Student: What are the target and the starting binder?

Tutor: The target is a PA2169 family four-helix-bundle protein from Opitutaceae: MNTTTEETIHVLNNLIEVCCDGADGFGHAAEEVELPELQAVFRRLSEQCRDFAAALRTSVNQLGEKAEDSGSIAAKAHRGWMKLREVVTTKDNHAILAECERGEDHAVAAYRDALSATLDPTAAALVQRQYAEVQQSHDKVRDLRDSEVYQNV

The starting design is a 67-residue minibinder: DADVDALRRYARRLARRYSPDEIRRVYDAFVRIFRENGGHHSSSNDFLSREIFAVMRYLMQLLREQQ

Predicted complex (target, then binder):
Amino acid sequence: MNTTTEETIHVLNNLIEVCCDGADGFGHAAEEVELPELQAVFRRLSEQCRDFAAALRTSVNQLGEKAEDSGSIAAKAHRGWMKLREVVTTKDNHAILAECERGEDHAVAAYRDALSATLDPTAAALVQRQYAEVQQSHDKVRDLRDSEVYQNV
Amino acid sequence: DADVDALRRYARRLARRYSPDEIRRVYDAFVRIFRENGGHHSSSNDFLSREIFAVMRYLMQLLREQQ
């Protein structure tokens, strides 16, 4: 396996983690918000994250390597974290949106860092397409957070 | 050991994604729940597992290093 392919697999596995985190975060947010409009937005964003992770996994498999899934130990810790967050999460729509926006900041940064690496061309094209959509999702969440409709609720 | 490394990596992911205040709120809830359970882990309750306990420890170490 050459250095470019090895680096590509490493980068894609990191993005798979980021997308799985996003899917869980938006899925949780969809269950916590009470406005059907926000529920629908968060569900769509969660589905987008899952679709992105699946496409990244396919790309890793095509490079002859098994895509990283959450390890059973890390997965158990992750479930514990999410349940603990549920205990402390308020139904404050602005706070939920702020948390989602911070998660999207991380995702945007992760995709930008991935594109600074030397990637196999097919993988680079996929990451670039996903990056554009992640930026749009980030901007949408930010705009919802800053909307006066959800402030002071 | 590989389990320790995996849990440390996960803690670092959380520290990048969540603010110190959010982490502290979750930690405080964890401590309260853990004490109410007599200081015992539970394999059937993910929020009382050995794994989440280890992650909470690592998160607090990471936050102290940032100060």
């Amino acid at each position: 396996m050459n250095t470019t392919t090895e680096e590509t697999i490493h980068v894609l596995n990191n993005l798979i983690e980021v997308c799985c985190d996003g899917a869980d975060g938006f899925g949780h947010a969809a269950e916590e918000v009470e406005l059907p409009e926000l529920q629908a937005v968060f569900r769509r964003l969660s589905e987008q994250c899952r679709d992105f992770a699946a496409a990244l996994r396919t790309s890793v498999n095509q490079l002859g390597e098994k895509a990283e899934d959450s390890g059973s130990i890390a997965a158990k810790a992750h479930r514990g974290w999410m349940k603990l967050r549920e205990v402390v999460t308020t139904k404050d729509n602005h706070a939920i949106l702020a948390e989602c926006e911070r998660g999207e900041d991380h995702a945007v940064a992760a995709y930008r860092d991935a594109l600074s690496a030397t990637l196999d061309p097919t993988a680079a094209a996929l990451v670039q397409r996903q990056y554009a959509e992640v930026q749009q999702s980030h901007d949408k969440v930010r705009d919802l957070r800053d909307s006066e409709v959800y402030q002071n609720v | 050991d590989a389990d320790v490394d995996a849990l440390r990596r996960y803690a670092r992911r959380l520290a990048r994604r969540y603010s110190p205040d959010e982490i502290r709120r979750v930690y405080d809830a964890f401590v309260r729940i853990f004490r109410e359970n007599g200081g015992h882990h539970s394999s059937s309750n993910d929020f009382l597992s050995r794994e989440i306990f280890a992650v909470m420890r690592y998160l607090m170490q990471l936050l102290r290093e940032q100060q």

Student: Where do they meet?

Tutor: Mainly along the target helix carrying Ile73, Ala77, Trp81 and Leu84. Nearby on the target are acidic Glu17 and Asp21, and basic Lys83 and Arg102. Every structure and binding effect here is inferred by computation rather than observed.

Student: Is the interaction likely to be reinforced by Arg13Lys + Glu51Asp in the binder?

Tutor: No, likely left as is. Lys13 keeps arginine's salt bridges to target Glu17 and Asp21. The shorter Asp51 still touches target Ala77 but loses Ile73 and Lys76. The starting design remains the running best.

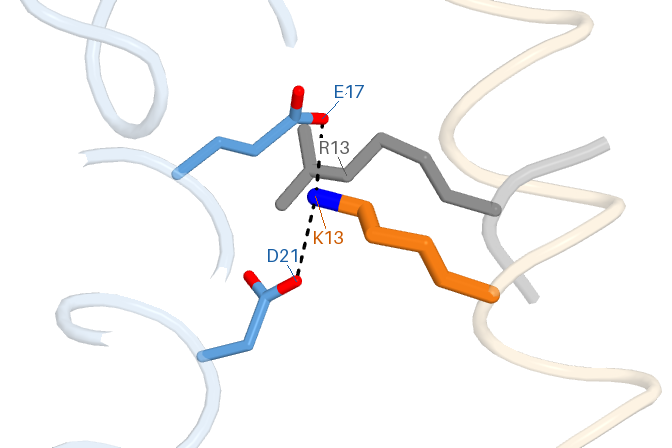
Arg13Lys beside target Glu17 and Asp21, with the old side chain gray, the new one orange and target residues blue. Throughout, dashed lines are the polar contacts of just the one model drawn; the text counts only contacts that most of the models share.

Student: How would Arg17Ile + Val55Thr change engagement with the target?

Tutor: It strengthens predicted engagement, and both swaps carry forward. Binder position 17 moves from target Asp21 and Gly103 to pack against Arg102 and His106, while binder Tyr18 gains hydrogen bonds to target Trp81 and Glu99. Position 55 only grazes target Ala77 either way. Isoleucine may suit a basic neighbourhood better than arginine, but neither swap is isolated.

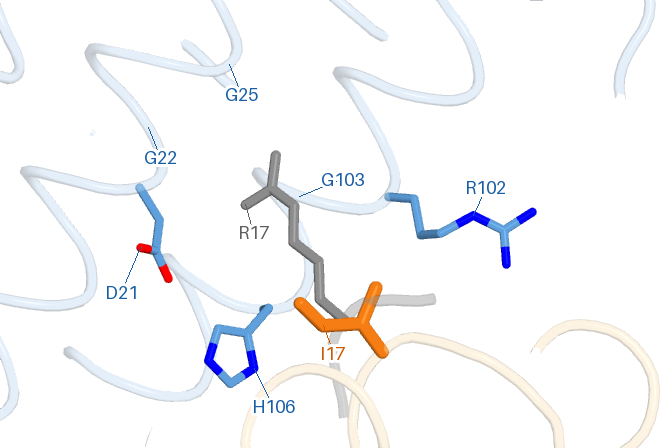
Arg17Ile near target Asp21, Arg102 and His106.

Student: Is Ile52Met favourable or unfavourable for binding?

Tutor: Neither; it looks neutral in the model and is not kept. Methionine retains target Gly80 and Trp81 while trading Leu84 for Ala77, plausibly an even hydrophobic exchange.

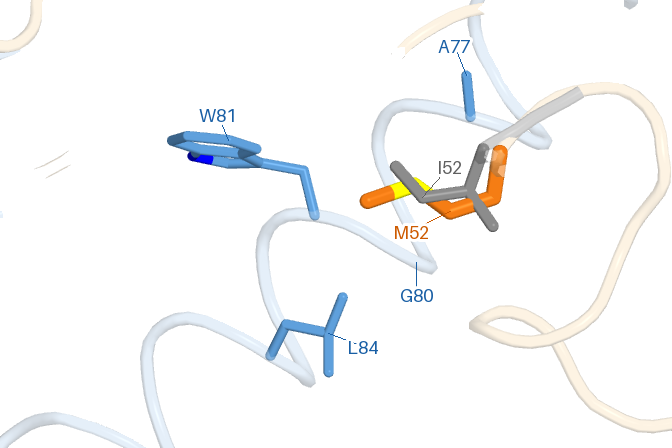
Ile52Met against target Ala77, Gly80, Trp81 and Leu84.

Student: Is the Ile23Phe + Leu59Ile variant worse at binding than the running best?

Tutor: Yes, it is predicted to be far worse, with no reliable placement on the target. Binder Leu59 rests on target Trp81, and Ile23 skims it. Added bulk or altered branching could spoil that fit, though either swap might be responsible.

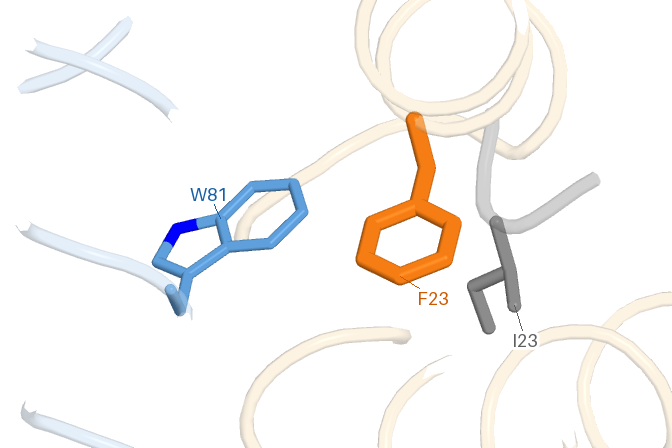
Ile23Phe near target Trp81.

Student: What's the effect of Ile17Leu + Met56Glu on binding?

Tutor: Negative, and strongly so in the prediction, which finds no convincing complex. The swaps alter the residue lying against target Arg102 and His106, and put a charge where methionine covers target Trp81. Burying a charge is usually costly, but the two effects cannot be separated here.

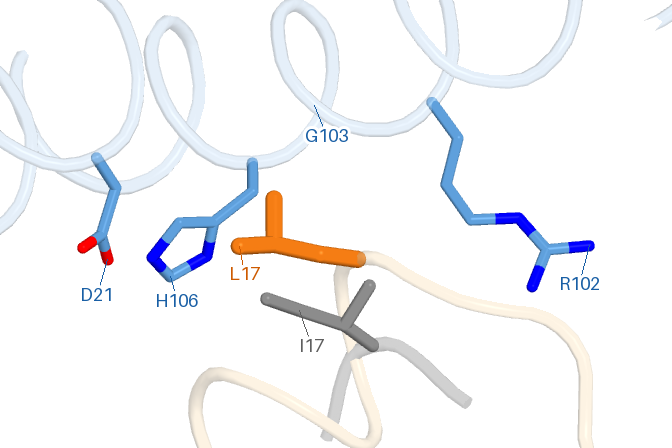
Ile17Leu near target Asp21, Arg102, Gly103 and His106.

Student: What happens to affinity when Arg9Tyr + Ile23Leu is introduced?

Tutor: Predicted affinity falls sharply. Tyr9 packs and hydrogen-bonds with target Glu17, but arginine's salt bridges to Glu17 and Glu68 are gone. Leu23 makes fuller contact with target Trp81. The lost charge pairing is a plausible cause, though Leu23 may share the blame.

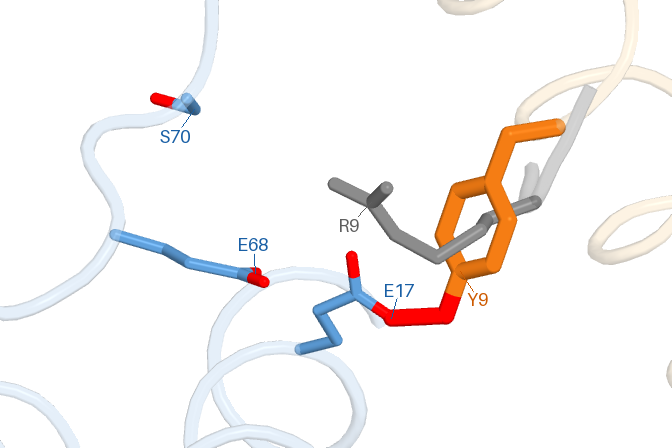
Arg9Tyr near target Glu17, Glu68 and Ser70.

Student: Is the interaction likely to be reinforced by Met56Phe?

Tutor: No, likely badly undermined. Phenylalanine keeps target Trp81 and reaches Leu84, but binder Tyr18 loses its hydrogen bond to Trp81 and binder Ile52 loses Leu84. The rigid ring seems to disturb neighbours that flexible methionine accommodates.

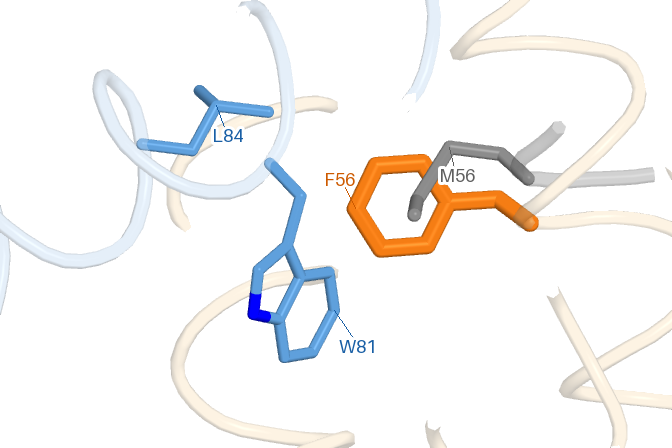
Met56Phe against target Trp81 and Leu84.

Student: How would Asp3Val + Ile17Tyr change engagement?

Tutor: It greatly weakens predicted engagement, leaving the binder's placement uncertain. In the running best, Asp3 touches target Ile73 and Ile17 fits against target Arg102 and His106. Tyrosine may be too large there, but the valine could also matter.

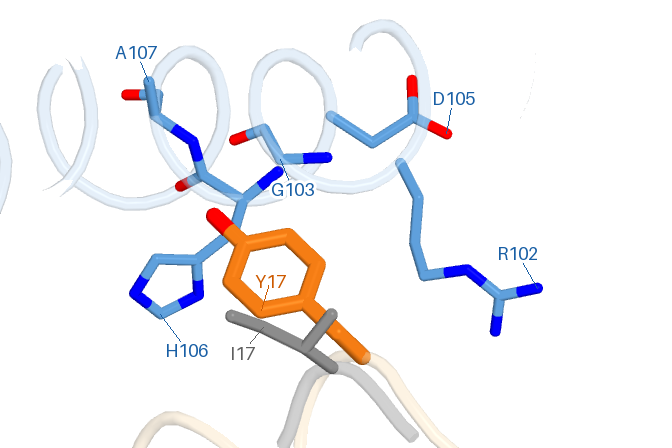
Ile17Tyr near target Arg102 and His106, with the variant laid onto the earlier design's pose.

Student: Is Arg25Glu favourable or unfavourable?

Tutor: Favourable, by a large predicted margin, and it joins the running best. Glutamate packs against target Val88, which arginine only brushes. Binder Phe47 and Leu48 gain target Val87 and Lys83 respectively, although binder Asp46 loses target Arg79. A negative charge may also suit nearby target Arg85, though no salt bridge appears.

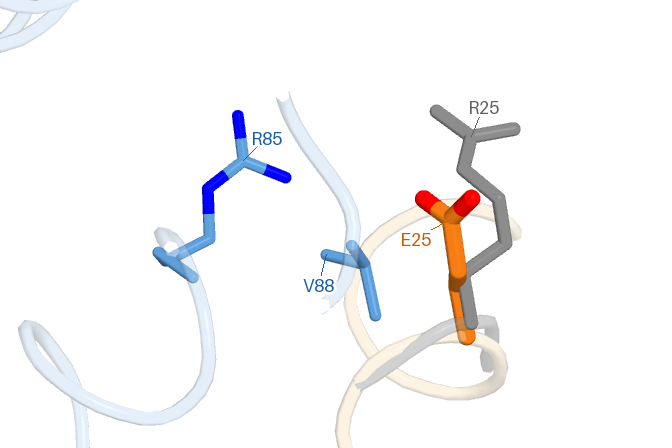
Arg25Glu near target Arg85 and Val88.

Student: Is the Ala29Tyr variant worse at binding than the running best?

Tutor: Yes, far worse in the model. Alanine hardly reaches target Val87 and Val88, whereas tyrosine packs against both and Leu84. However, the binder shifts, and its Arg9 loses the salt bridge to target Glu68. The ring apparently makes local contacts at the expense of the overall fit.

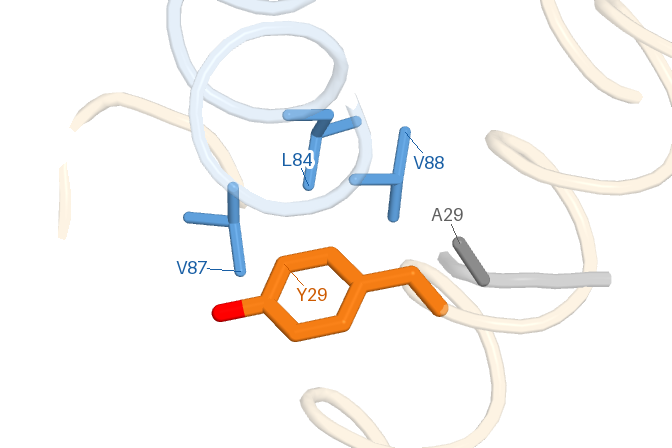
Ala29Tyr against target Leu84, Val87 and Val88.

Student: What's the effect of Ile17Leu alone?

Tutor: Negative, with a large predicted loss. Leucine keeps the backbone hydrogen bond to target Arg102 but no longer packs against Arg102 or His106. Binder Arg9 also loses its salt bridges. Both side chains are hydrophobic and equal in size, so isoleucine's branching near the backbone probably matters.

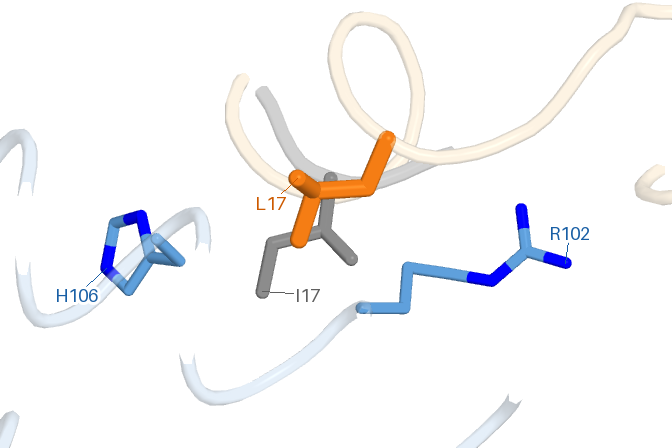
Ile17Leu beside target Arg102 and His106.

Student: What happens to affinity with Tyr10Asn?

Tutor: Computed affinity falls steeply, and no dependable binding position emerges. Tyrosine packs against target Asp21, Ala77 and His78 and hydrogen-bonds to His78. Asparagine can form hydrogen bonds too, but probably lacks the necessary reach and surface.

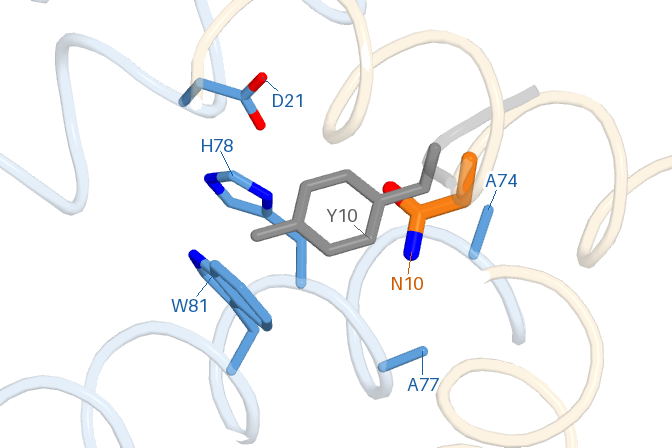
Tyr10Asn near target Asp21, Ala77, His78 and Trp81.

Student: Is the interaction likely to be reinforced by Arg13Tyr?

Tutor: No, likely severely undermined. Tyrosine lies against target His106, giving up the salt bridges to Glu17 and Asp21. Since the earlier lysine design keeps those bridges and holds level, positive charge seems to be what counts.

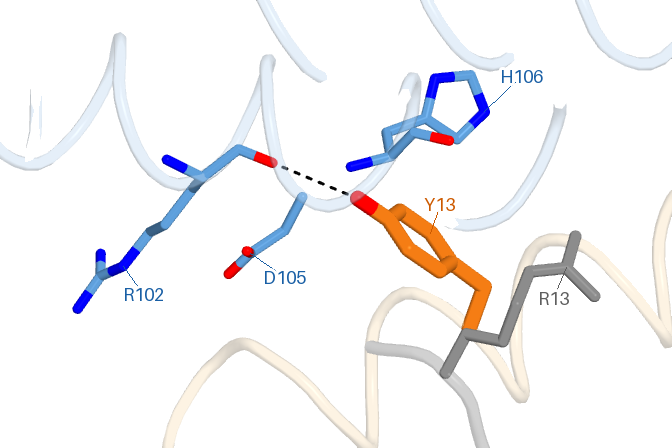
Arg13Tyr near target Arg102, Asp105 and His106, with the old binder laid onto the new pose.

Student: How would Ser43Pro change engagement?

Tutor: It strengthens modelled engagement and carries forward. Neither residue makes lasting contact with the target. Nearby, binder Asp46 gains a salt bridge to target Lys83 and binder Glu51 regains target Ala77, while some other packing is lost. Proline may stiffen this binder loop in a useful shape, but the contacts alone don't settle it.

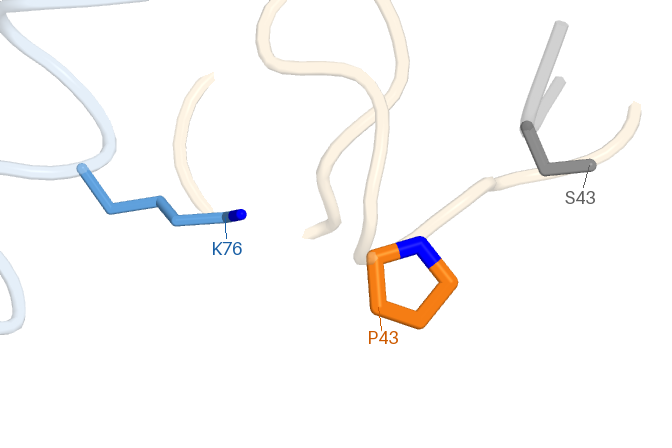
Ser43Pro near target Lys76, with the old binder laid onto the new pose.

Student: Is Asp3Ala + Ile52Met favourable or unfavourable?

Tutor: Unfavourable, as predicted. Alanine mostly loses aspartate's contact with target Ile73. Methionine keeps target Gly80, Trp81 and Leu84 and adds Ala77. Its earlier neutral result casts suspicion on Asp3Ala, although the surrounding binder has since changed.

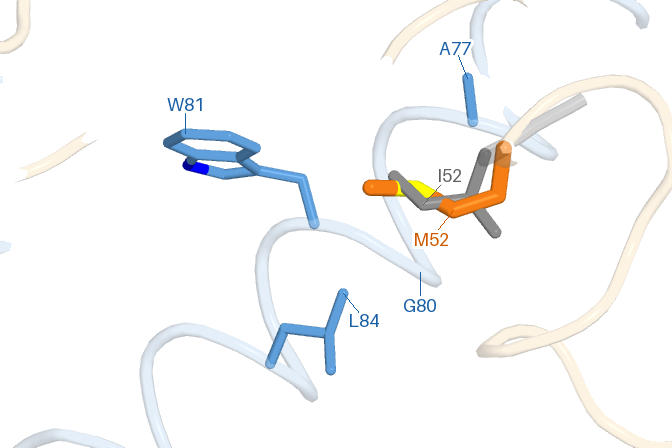
Ile52Met beside target Ala77, Gly80, Trp81 and Leu84.

Student: Is the Ala6Leu + Glu22Ala variant worse at binding than the running best?

Tutor: Yes, it is expected to be far worse, and the model cannot place it with confidence. Glu22Ala removes the side chain that forms a salt bridge with target Arg102, while Ala6Leu adds bulk where alanine just skirts target Ser70. Either could hurt.

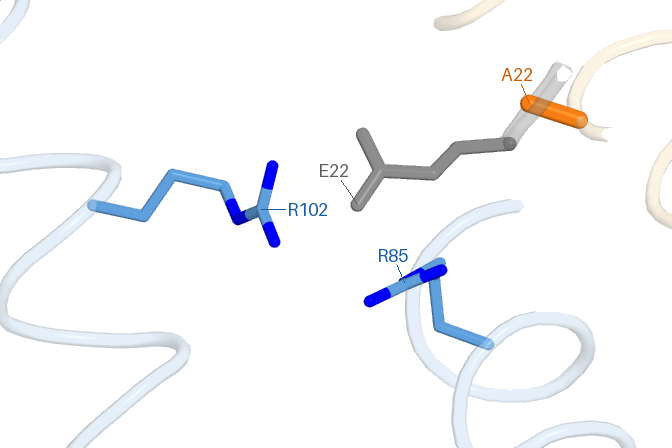
Glu22Ala near target Arg85 and Arg102, with the variant laid onto the earlier design's pose.

Student: What's the effect of Glu25Ala?

Tutor: Negative, and heavily so by prediction. Alanine scarcely reaches target Val88. With arginine also faring poorly here, glutamate's advantage probably comes from its packing, its negative charge, or both.

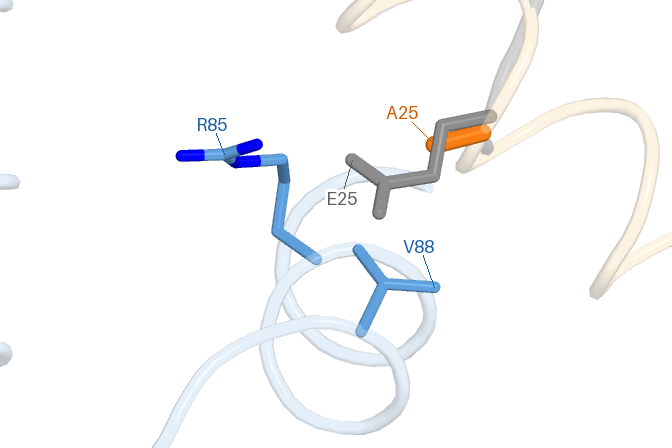
Glu25Ala near target Arg85 and Val88.

Student: Which design is best overall?

Tutor: The one carrying Arg17Ile + Arg25Glu + Ser43Pro + Val55Thr, which has a confidently modelled interface and is predicted to bind far better than the start: DADVDALRRYARRLARIYSPDEIREVYDAFVRIFRENGGHHSPSNDFLSREIFATMRYLMQLLREQQ

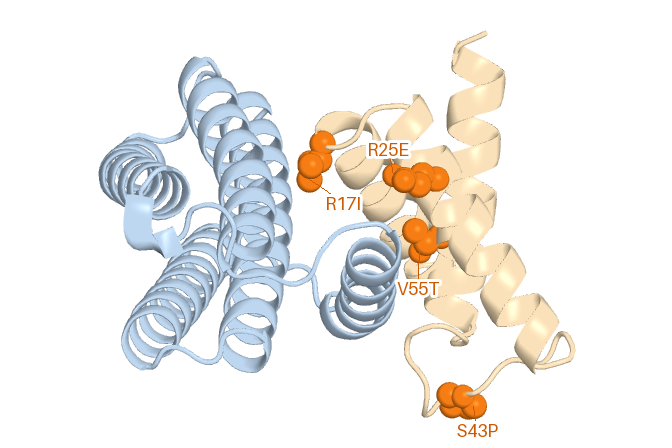
The whole final complex, with the target pale blue, the binder pale orange and side chains that differ from the start as orange spheres.

Student: So what does this target want from a binder?

Tutor: The predictions favour a fitted hydrophobic surface around target Trp81 and Leu84, supplied by binder Leu14, Val26, Phe30, Phe47, Ile52, Met56 and Leu59, with methionine tolerated at 52. Binder Tyr10 and Tyr18 add rings that both pack and hydrogen-bond.

Around that core, they favour positive side chains at binder positions 9 and 13, facing the target's acidic patch, and acidic ones at 22 and 46, facing target Arg102 and Lys83. They also prefer isoleucine at binder position 17, glutamate at 25 and proline in the loop at 43.

They argue against aromatic rings at binder positions 13, 29 and 56, leucine at 17, and trimming Tyr10 or Glu25. An extra contact appears to be worth little if it displaces those already holding the interface together.